Designing a minibinder for an archaeal NUDIX hydrolase

The target is an archaeal NUDIX hydrolase, from a family of enzymes that cleave nucleoside diphosphate derivatives. Its binding site spans a helical face and a neighboring strand and loop.

Target sequence: MNLMWTYVIAFTEDLSSFVMVRSRKRGGWEMPGGGGLEGETPLQTSRREFREETGYELITREEWSTPLEDGIVHFGLIGSGDPSRRSMREIEEVGIFDELPRPLAFPREEYAPLLELGRRLLS

Starting binder, 82 residues: MEDAREELERAISRFRSRAKRLSDADSERFLKRAVYILAIEWFLKRGGKGSPSEIEELIEKYRSNGFSYREIIDKILKLLEE

The two are predicted to dock like this:
């Protein structure tokens, strides 16, 4: 079974800013992502979760990724769309940031190296 | 204020402190996550090039030699001191 969690780190074209979401369940900012559905590749999961949670399409390539724990982080650029297209039931807010916002759902020190890796891969 | 290199070094320092406090009593998931974050930091510190395949290669090298994730944390922390 290929059901695994994915995370997406998506940047503006100049790589200065990135998108995060605040879910109704957690109360802090986090990267978009979630678990796979039956028959999805990890990349398909990341594209679907990103669209559902942010309202934007993800512009990415298969090689823009890294394993993390038991899942995969996909990197990419923010494509067409807007936050009004998100799953309003699940996602309270979508934001685009040039610095990690507060509060975060997970420790800040875990995000910083992932952001730097993404900027390197996409540059 | 601080450039990306200084921000990364602070993140390395904070995560290193947290990783030192982990023990075999902590869940395998937390230990494994720490290994991956530290390996990413190692790759970036070396100026890493191309695909991040070196990250997984490092981890798998240690795993194939029988090291636990707790032991791998210590191995990578030592590499980060170089």
């Amino acid at each position: 079974m290929n059901l695994m969690w994915t995370y997406v780190i998506a940047f503006t074209e100049d790589l200065s800013s990135f998108v995060m979401v605040r879910s109704r369940k957690r109360g802090g900012w986090e990267m978009p992502g979630g678990g796979g559905l039956e028959g999805e590749t990890p990349l398909q999961t990341s594209r679907r979760e990103f669209r559902e949670e942010t309202g934007y399409e993800l512009i990415t390539r298969e090689e823009w990724s890294t394993p993390l724990e038991d899942g995969i982080v996909h990197f990419g650029l923010i494509g067409s769309g807007d936050p009004s297209r998100r799953s309003m039931r699940e996602i309270e807010e979508v934001g685009i940031f040039d610095e990690l916002p507060r509060p975060l759902a997970f420790p800040r020190e875990e995000y910083a190296p992932l952001l730097e890796l993404g900027r390197r891969l996409l540059s | 204020m601080e450039d990306a290199r200084e921000e990364l070094e602070r993140a390395i320092s904070r995560f290193r402190s947290r990783a030192k406090r982990l023990s075999d009593a902590d869940s395998e998931r937390f230990l494994k996550r720490a290994v991956y974050i530290l390996a990413i930091e190692w790759f970036l510190k070396r100026g890493g090039k191309g695909s991040p395949s070196e990250i997984e290669e490092l981890i798998e090298k240690y795993r194939s030699n029988g090291f636990s994730y707790r032991e791998i944390i210590d191995k990578i922390l030592k590499l980060l001191e170089e």

On the target, the helical face runs from R108 to L121, and the strand and loop include P67, L68, E69 and D70. Below, target residues are marked as such, and all others belong to the binder. Every structure and outcome is computed, with no experimental confirmation. Each design edits the running best, initially the starting binder.

1. Does E7A/R29K/K32R improve predicted binding? No, it makes it much worse. In the starting binder, E7 forms a salt bridge with target R108, R29 with target E69, and K32 with target D70. The variant has no reliable pose, although positions 29 and 32 stay positive, and no single edit can be blamed.

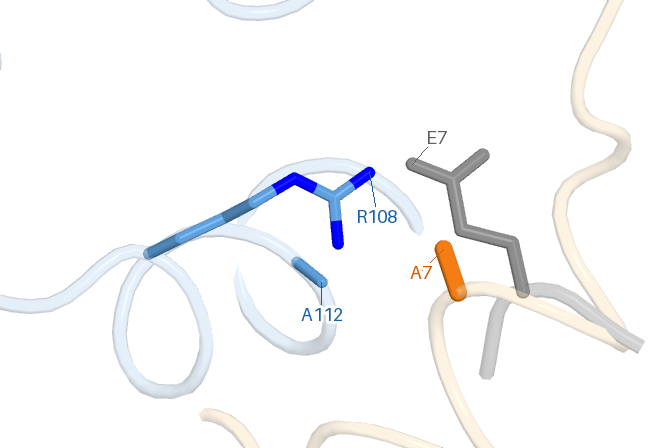
E7A overlaid on the earlier pose, with the old side chain gray, the new one orange, and target R108 and A112 blue. The close-ups each come from a single predicted structure, whose polar contacts are dashed; the discussion ignores those that don't recur across predictions.

2. In which direction does E7Q/K32M/E41D push predicted binding? Sharply downward. Glutamine and methionine remove the charges that pair with target R108 and D70, while aspartate shortens a side chain resting on target P113. Any of these could matter, but the variant cannot be placed with confidence.

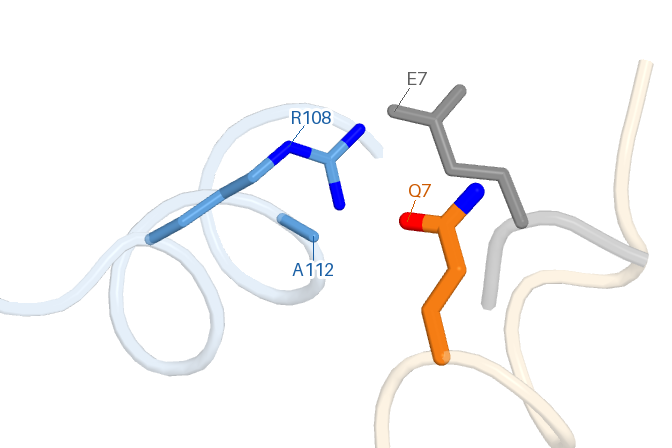
E7Q overlaid on the earlier pose, with target R108 and A112.

3. Suppose R18K/I37Q/G48F is introduced. What happens to binding? It is predicted to weaken greatly. R18 in helix 1 normally pairs with target E109 and E110, I37 in helix 2 lies against target L68 and E110, and loop residue G48 grazes target R120. Shorter reach, added polarity or a stiffer loop could each hurt, but no dependable pose emerges to tell them apart.

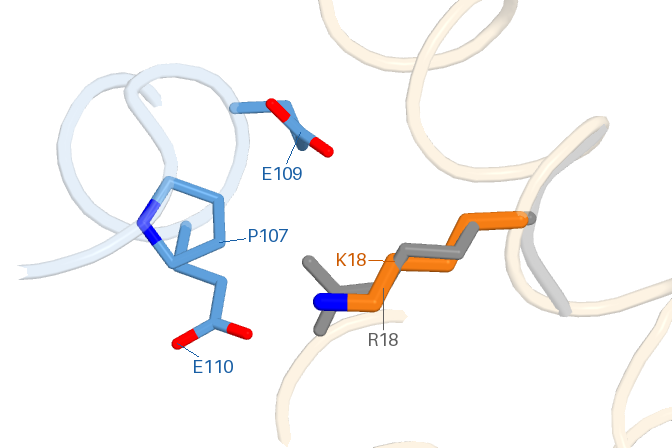
R18K overlaid on the earlier pose, with target P107, E109 and E110.

4. Is Y36W/G50D expected to improve, impair or maintain binding? It likely impairs it. Tryptophan in helix 2 covers target P67, L68 and E69 as tyrosine does, and loop position 50 makes no lasting contact either way. The edited sites explain little, though contacts disappear elsewhere, including R18's salt bridge with target E109.

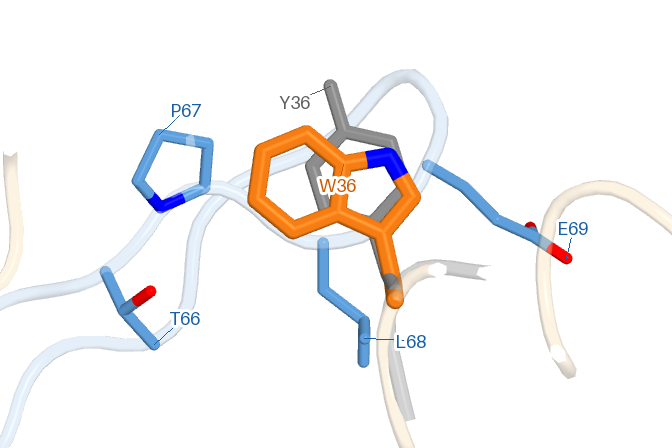
Y36W with target T66, P67, L68 and E69.

5. Is predicted binding preserved in L8A/R33T/E41K? No, it is greatly reduced, and the pose becomes uncertain. Alanine trims a leucine that meets target P113 and E116, threonine removes the charge pairing with target E69 and E110, and lysine reverses a charge beside target P113. Their separate costs are unknown.

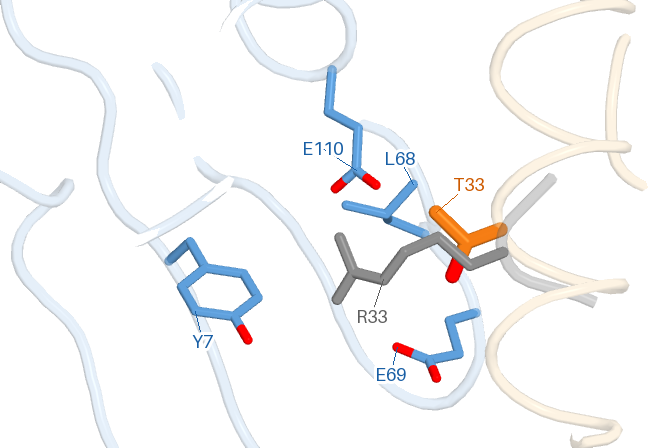
R33T overlaid on the earlier pose, with target Y7, L68, E69 and E110.

6. Does L8G/R33G improve predicted binding? No, it makes it worse. G8 loses hold of target P113 and E116, and G33 gives up the salt bridges to target E69 and E110. The binder shifts, bringing I37 against target L114 and taking E56 off target P67. Lost contacts and glycine's tendency to loosen helices may both contribute.

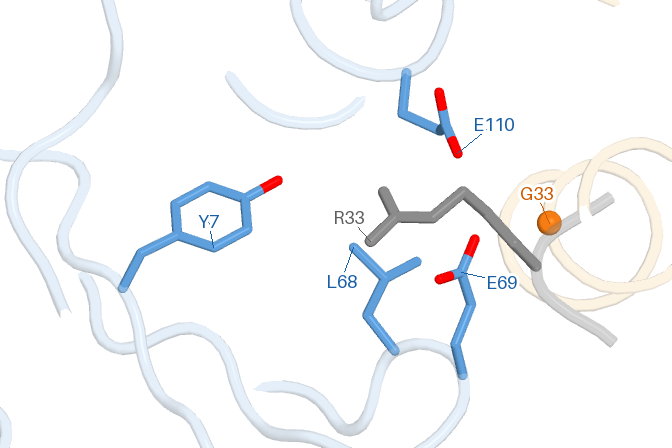
R33G with target Y7, L68, E69 and E110.

7. In which direction does E7S/R14E push predicted binding? Upward, making this the running best. Helix 1 loses E7's salt bridge with target R108, but also R14's positive charge near that same arginine. Neither new residue makes a steady contact, while I12 and I37 replace L8 and L44 against target P113. Relief of repulsion is a plausible cause, though neither edit is tested alone.

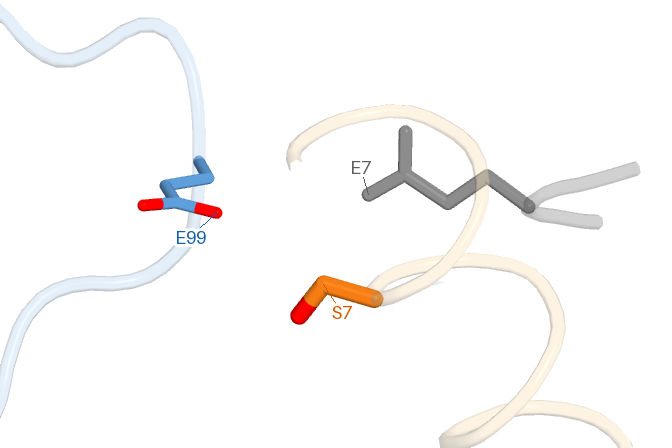
E7S with target E99, the old binder overlaid on the new pose.

8. Suppose K32Y/I37R is introduced. What happens to binding? It is expected to fall steeply. Tyrosine cannot replace K32's salt bridge to target D70, and arginine puts a charge where I37 meets target L68, E110 and P113. That partly nonpolar spot may resist a charge, though there is no trustworthy pose to check.

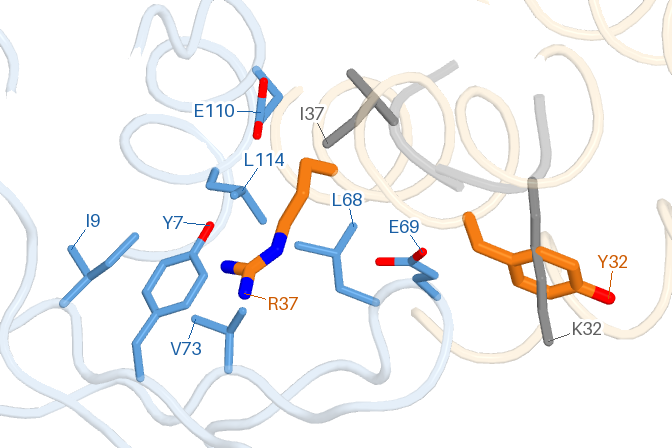
K32Y/I37R overlaid on the earlier pose, with target Y7, I9, L68, E69, V73, E110 and L114.

9. Does K32R alone improve, impair or maintain predicted binding? It impairs it severely. Lysine in helix 2 lies along target E69 and pairs with target D70, whereas arginine only brushes the former and loses the salt bridge. Since the charge is unchanged, lysine's length and compact tip probably suit this loop better.

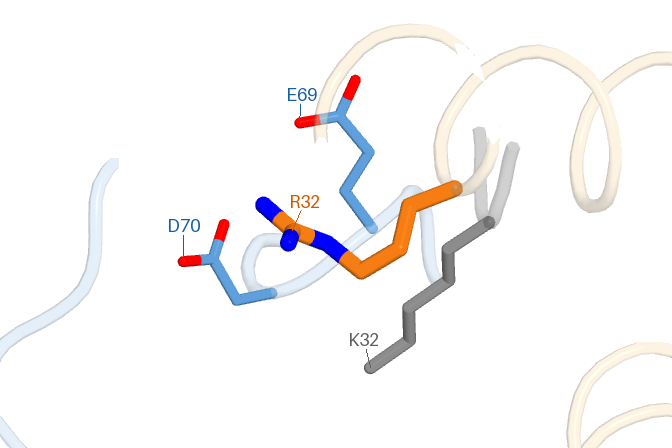
K32R with target E69 and D70.

10. Is predicted binding preserved in I40V? No, it drops sharply. I40 in helix 2 sits against target P113 and L117. Valine is just one carbon smaller, yet the binder no longer finds a convincing pose, which suggests that this hydrophobic contact needs a close fit.

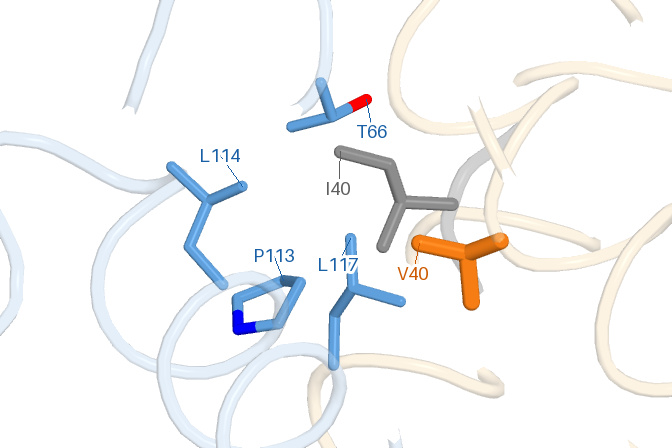
I40V with target T66, P113, L114 and L117.

11. Does A11S/R33K/E41L improve predicted binding? Yes, and all three edits carry forward. A11 barely reaches the target, while S11 hydrogen-bonds to target E116. K33 keeps the salt bridge with target E110 but lets go of target E69, and L41 gives target P113 a nonpolar partner. S7 also gains a hydrogen bond to target E116, and I55 meets target L117. The credit cannot be divided.

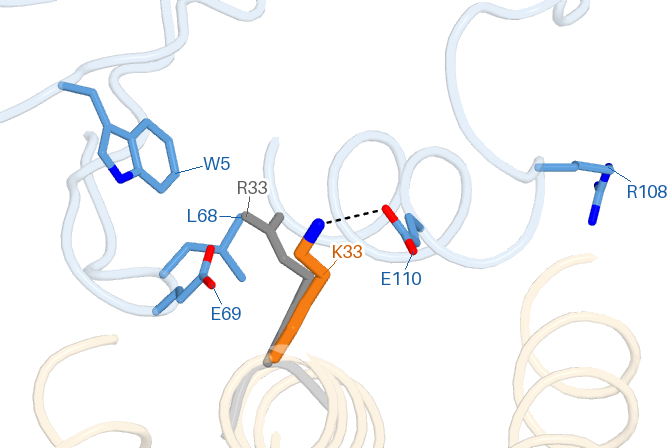
R33K with target W5, L68, E69, R108 and E110.

12. In which direction does R10K/S11H/K32R push predicted binding? Downward. K10 avoids R10's close approach to target R108, but H11 trades the hydrogen bond with target E116 for contact with target A112. R32 hydrogen-bonds to the backbone of target E69 and again fails to pair with target D70. Design 9 makes that edit a likely contributor.

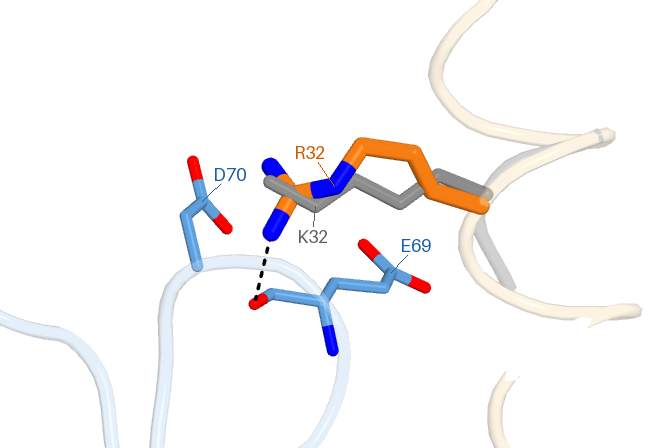
K32R with target E69 and D70.

13. Suppose P52I/E56S is introduced. What happens to binding? It is predicted to improve, and this becomes the running best. In helix 3, P52 touches only target L121, while isoleucine also reaches target T66 and L117. S56 keeps the contact with target P67. Broader hydrophobic packing may explain the gain, but so may removing a negative charge near an acidic surface.

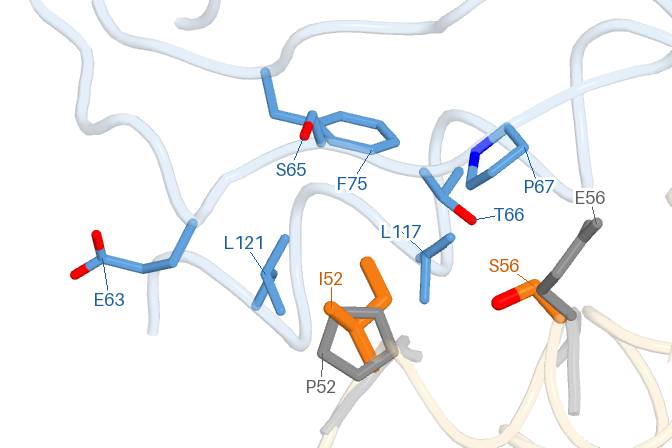
P52I/E56S with target E63, S65, T66, P67, F75, L117 and L121.

14. Is R18D/G47F expected to improve, impair or maintain binding? It likely impairs it severely. R18's salt bridges with target E109 and E110 give way to an aspartate close to the like-charged target E109. In the loop, F47 loses glycine's backbone hydrogen bond to target R120. Both changes look costly.

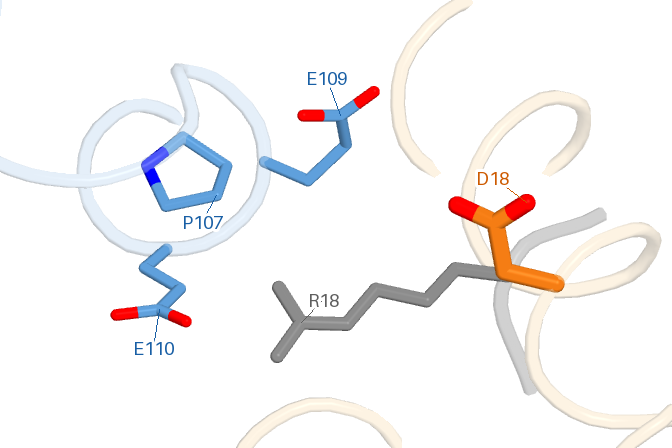
R18D with target P107, E109 and E110.

15. Is predicted binding preserved in E14T/R18I/Y36W? No, it is much reduced. In the running best, E14 now pairs with target R108, and R18 with target E109 and E110. Their uncharged replacements merely rest on target E109. W36 keeps tyrosine's partners, but R29 separates from target E69. The lost salt bridges are a plausible explanation.

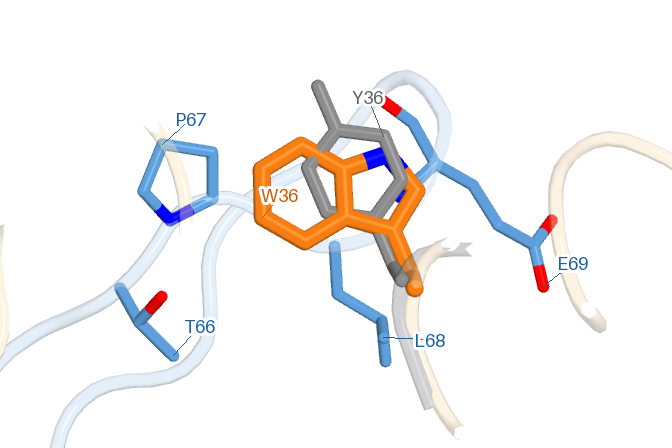
Y36W with target T66, P67, L68 and E69.

16. Does S7G/K32N improve predicted binding? No, it weakens it. Glycine lacks the hydroxyl for S7's hydrogen bond to target E116, and the short, neutral asparagine only skims target E69 and D70. This fits a need for lysine at 32, although either edit could contribute.

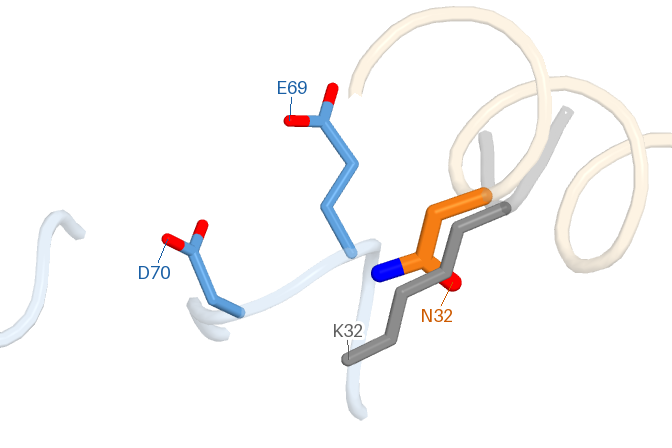
K32N with target E69 and D70.

17. In which direction does K32Y/L41Y/I52E push predicted binding? Steeply downward, leaving the pose unresolved. The edits remove the partner of target D70, enlarge the side chain on target P113, and put a charge where I52 meets target T66, L117 and L121. Glutamate seems ill suited to those leucines, but its effect is not isolated.

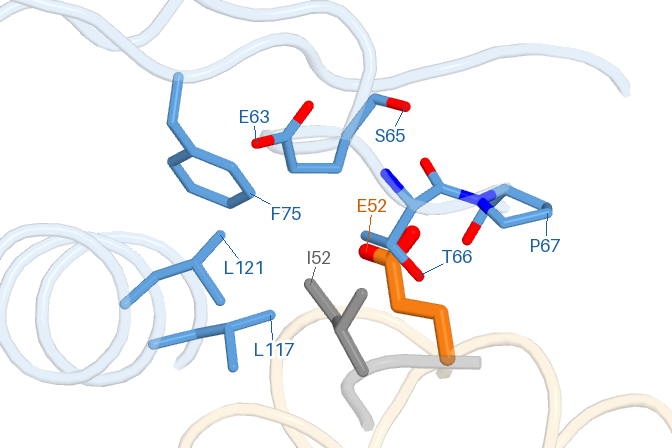
I52E overlaid on the earlier pose, with target E63, S65, T66, P67, F75, L117 and L121.

18. Suppose I37Y is introduced. What happens to binding? It is expected to improve, and the edit is kept. In the running best, isoleucine touches only target P113. Tyrosine spans target L68, E110, P113 and L114 and hydrogen-bonds to the backbone of target E110. Its ring and hydroxyl apparently outweigh losses elsewhere, including S7's bond to target E116 and E14's pairing with target R108.

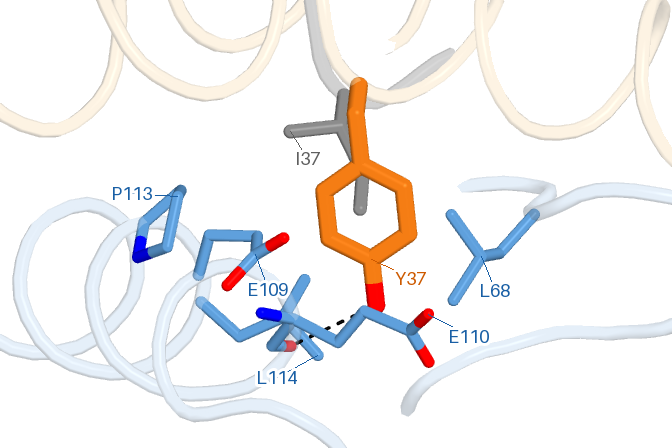
I37Y with target L68, E109, E110, P113 and L114.

19. Does Y37R/I40W/I55S improve, impair or maintain predicted binding? It impairs it greatly. Arginine replaces the ring lying between target L68 and L114, tryptophan may crowd target P113 and L117, and serine removes a hydrophobic partner of target L117. Without a reliable pose, these explanations remain tentative.

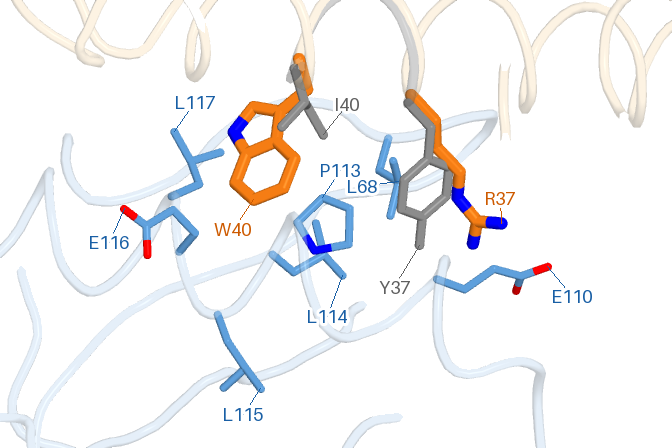
Y37R/I40W overlaid on the earlier pose, with target L68, E110, P113, L114, L115, E116 and L117.

The overall best is design 18, which carries E7S/A11S/R14E/R33K/I37Y/E41L/P52I/E56S. Its interface is confidently modelled, and its predicted binding is far better than the starting binder's.

Final sequence: MEDARESLERSISEFRSRAKRLSDADSERFLKKAVYYLAILWFLKRGGKGSISEISELIEKYRSNGFSYREIIDKILKLLEE

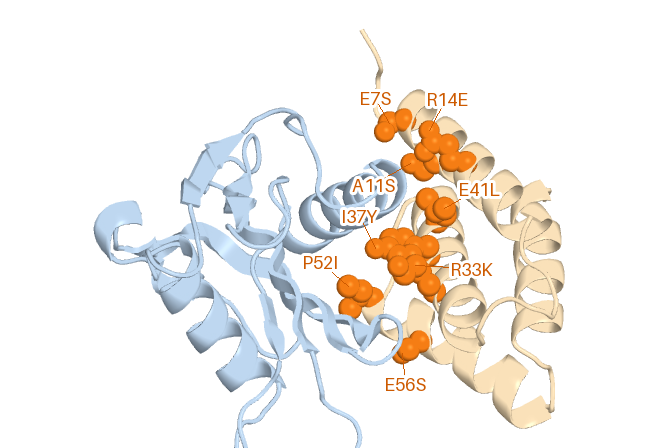
The final complex, with the target pale blue, the binder pale orange, and side chains that differ from the start as orange spheres.

The predictions favor a closely fitted hydrophobic center bordered by positive charges. In the center, I40, L41, F43 and L44 cover the patch around target P113 and L117, I55 adds to it, and I52 extends it to target F75 and L121. Tyrosine suits position 37, where it combines packing with a hydrogen bond, and position 36, over the target's strand. At the border, R18 pairs with target E109 and E110, K33 with target E110, and K32 with target D70, while G47 offers its backbone to target R120.

The clearest things to avoid, each tested alone, are arginine at 32 and valine at 40, conservative as they look. Combined edits also argue, less directly, against losing the positive charge at 18, 32 or 33, placing a charge at 37 or 52, and enlarging position 36 to tryptophan.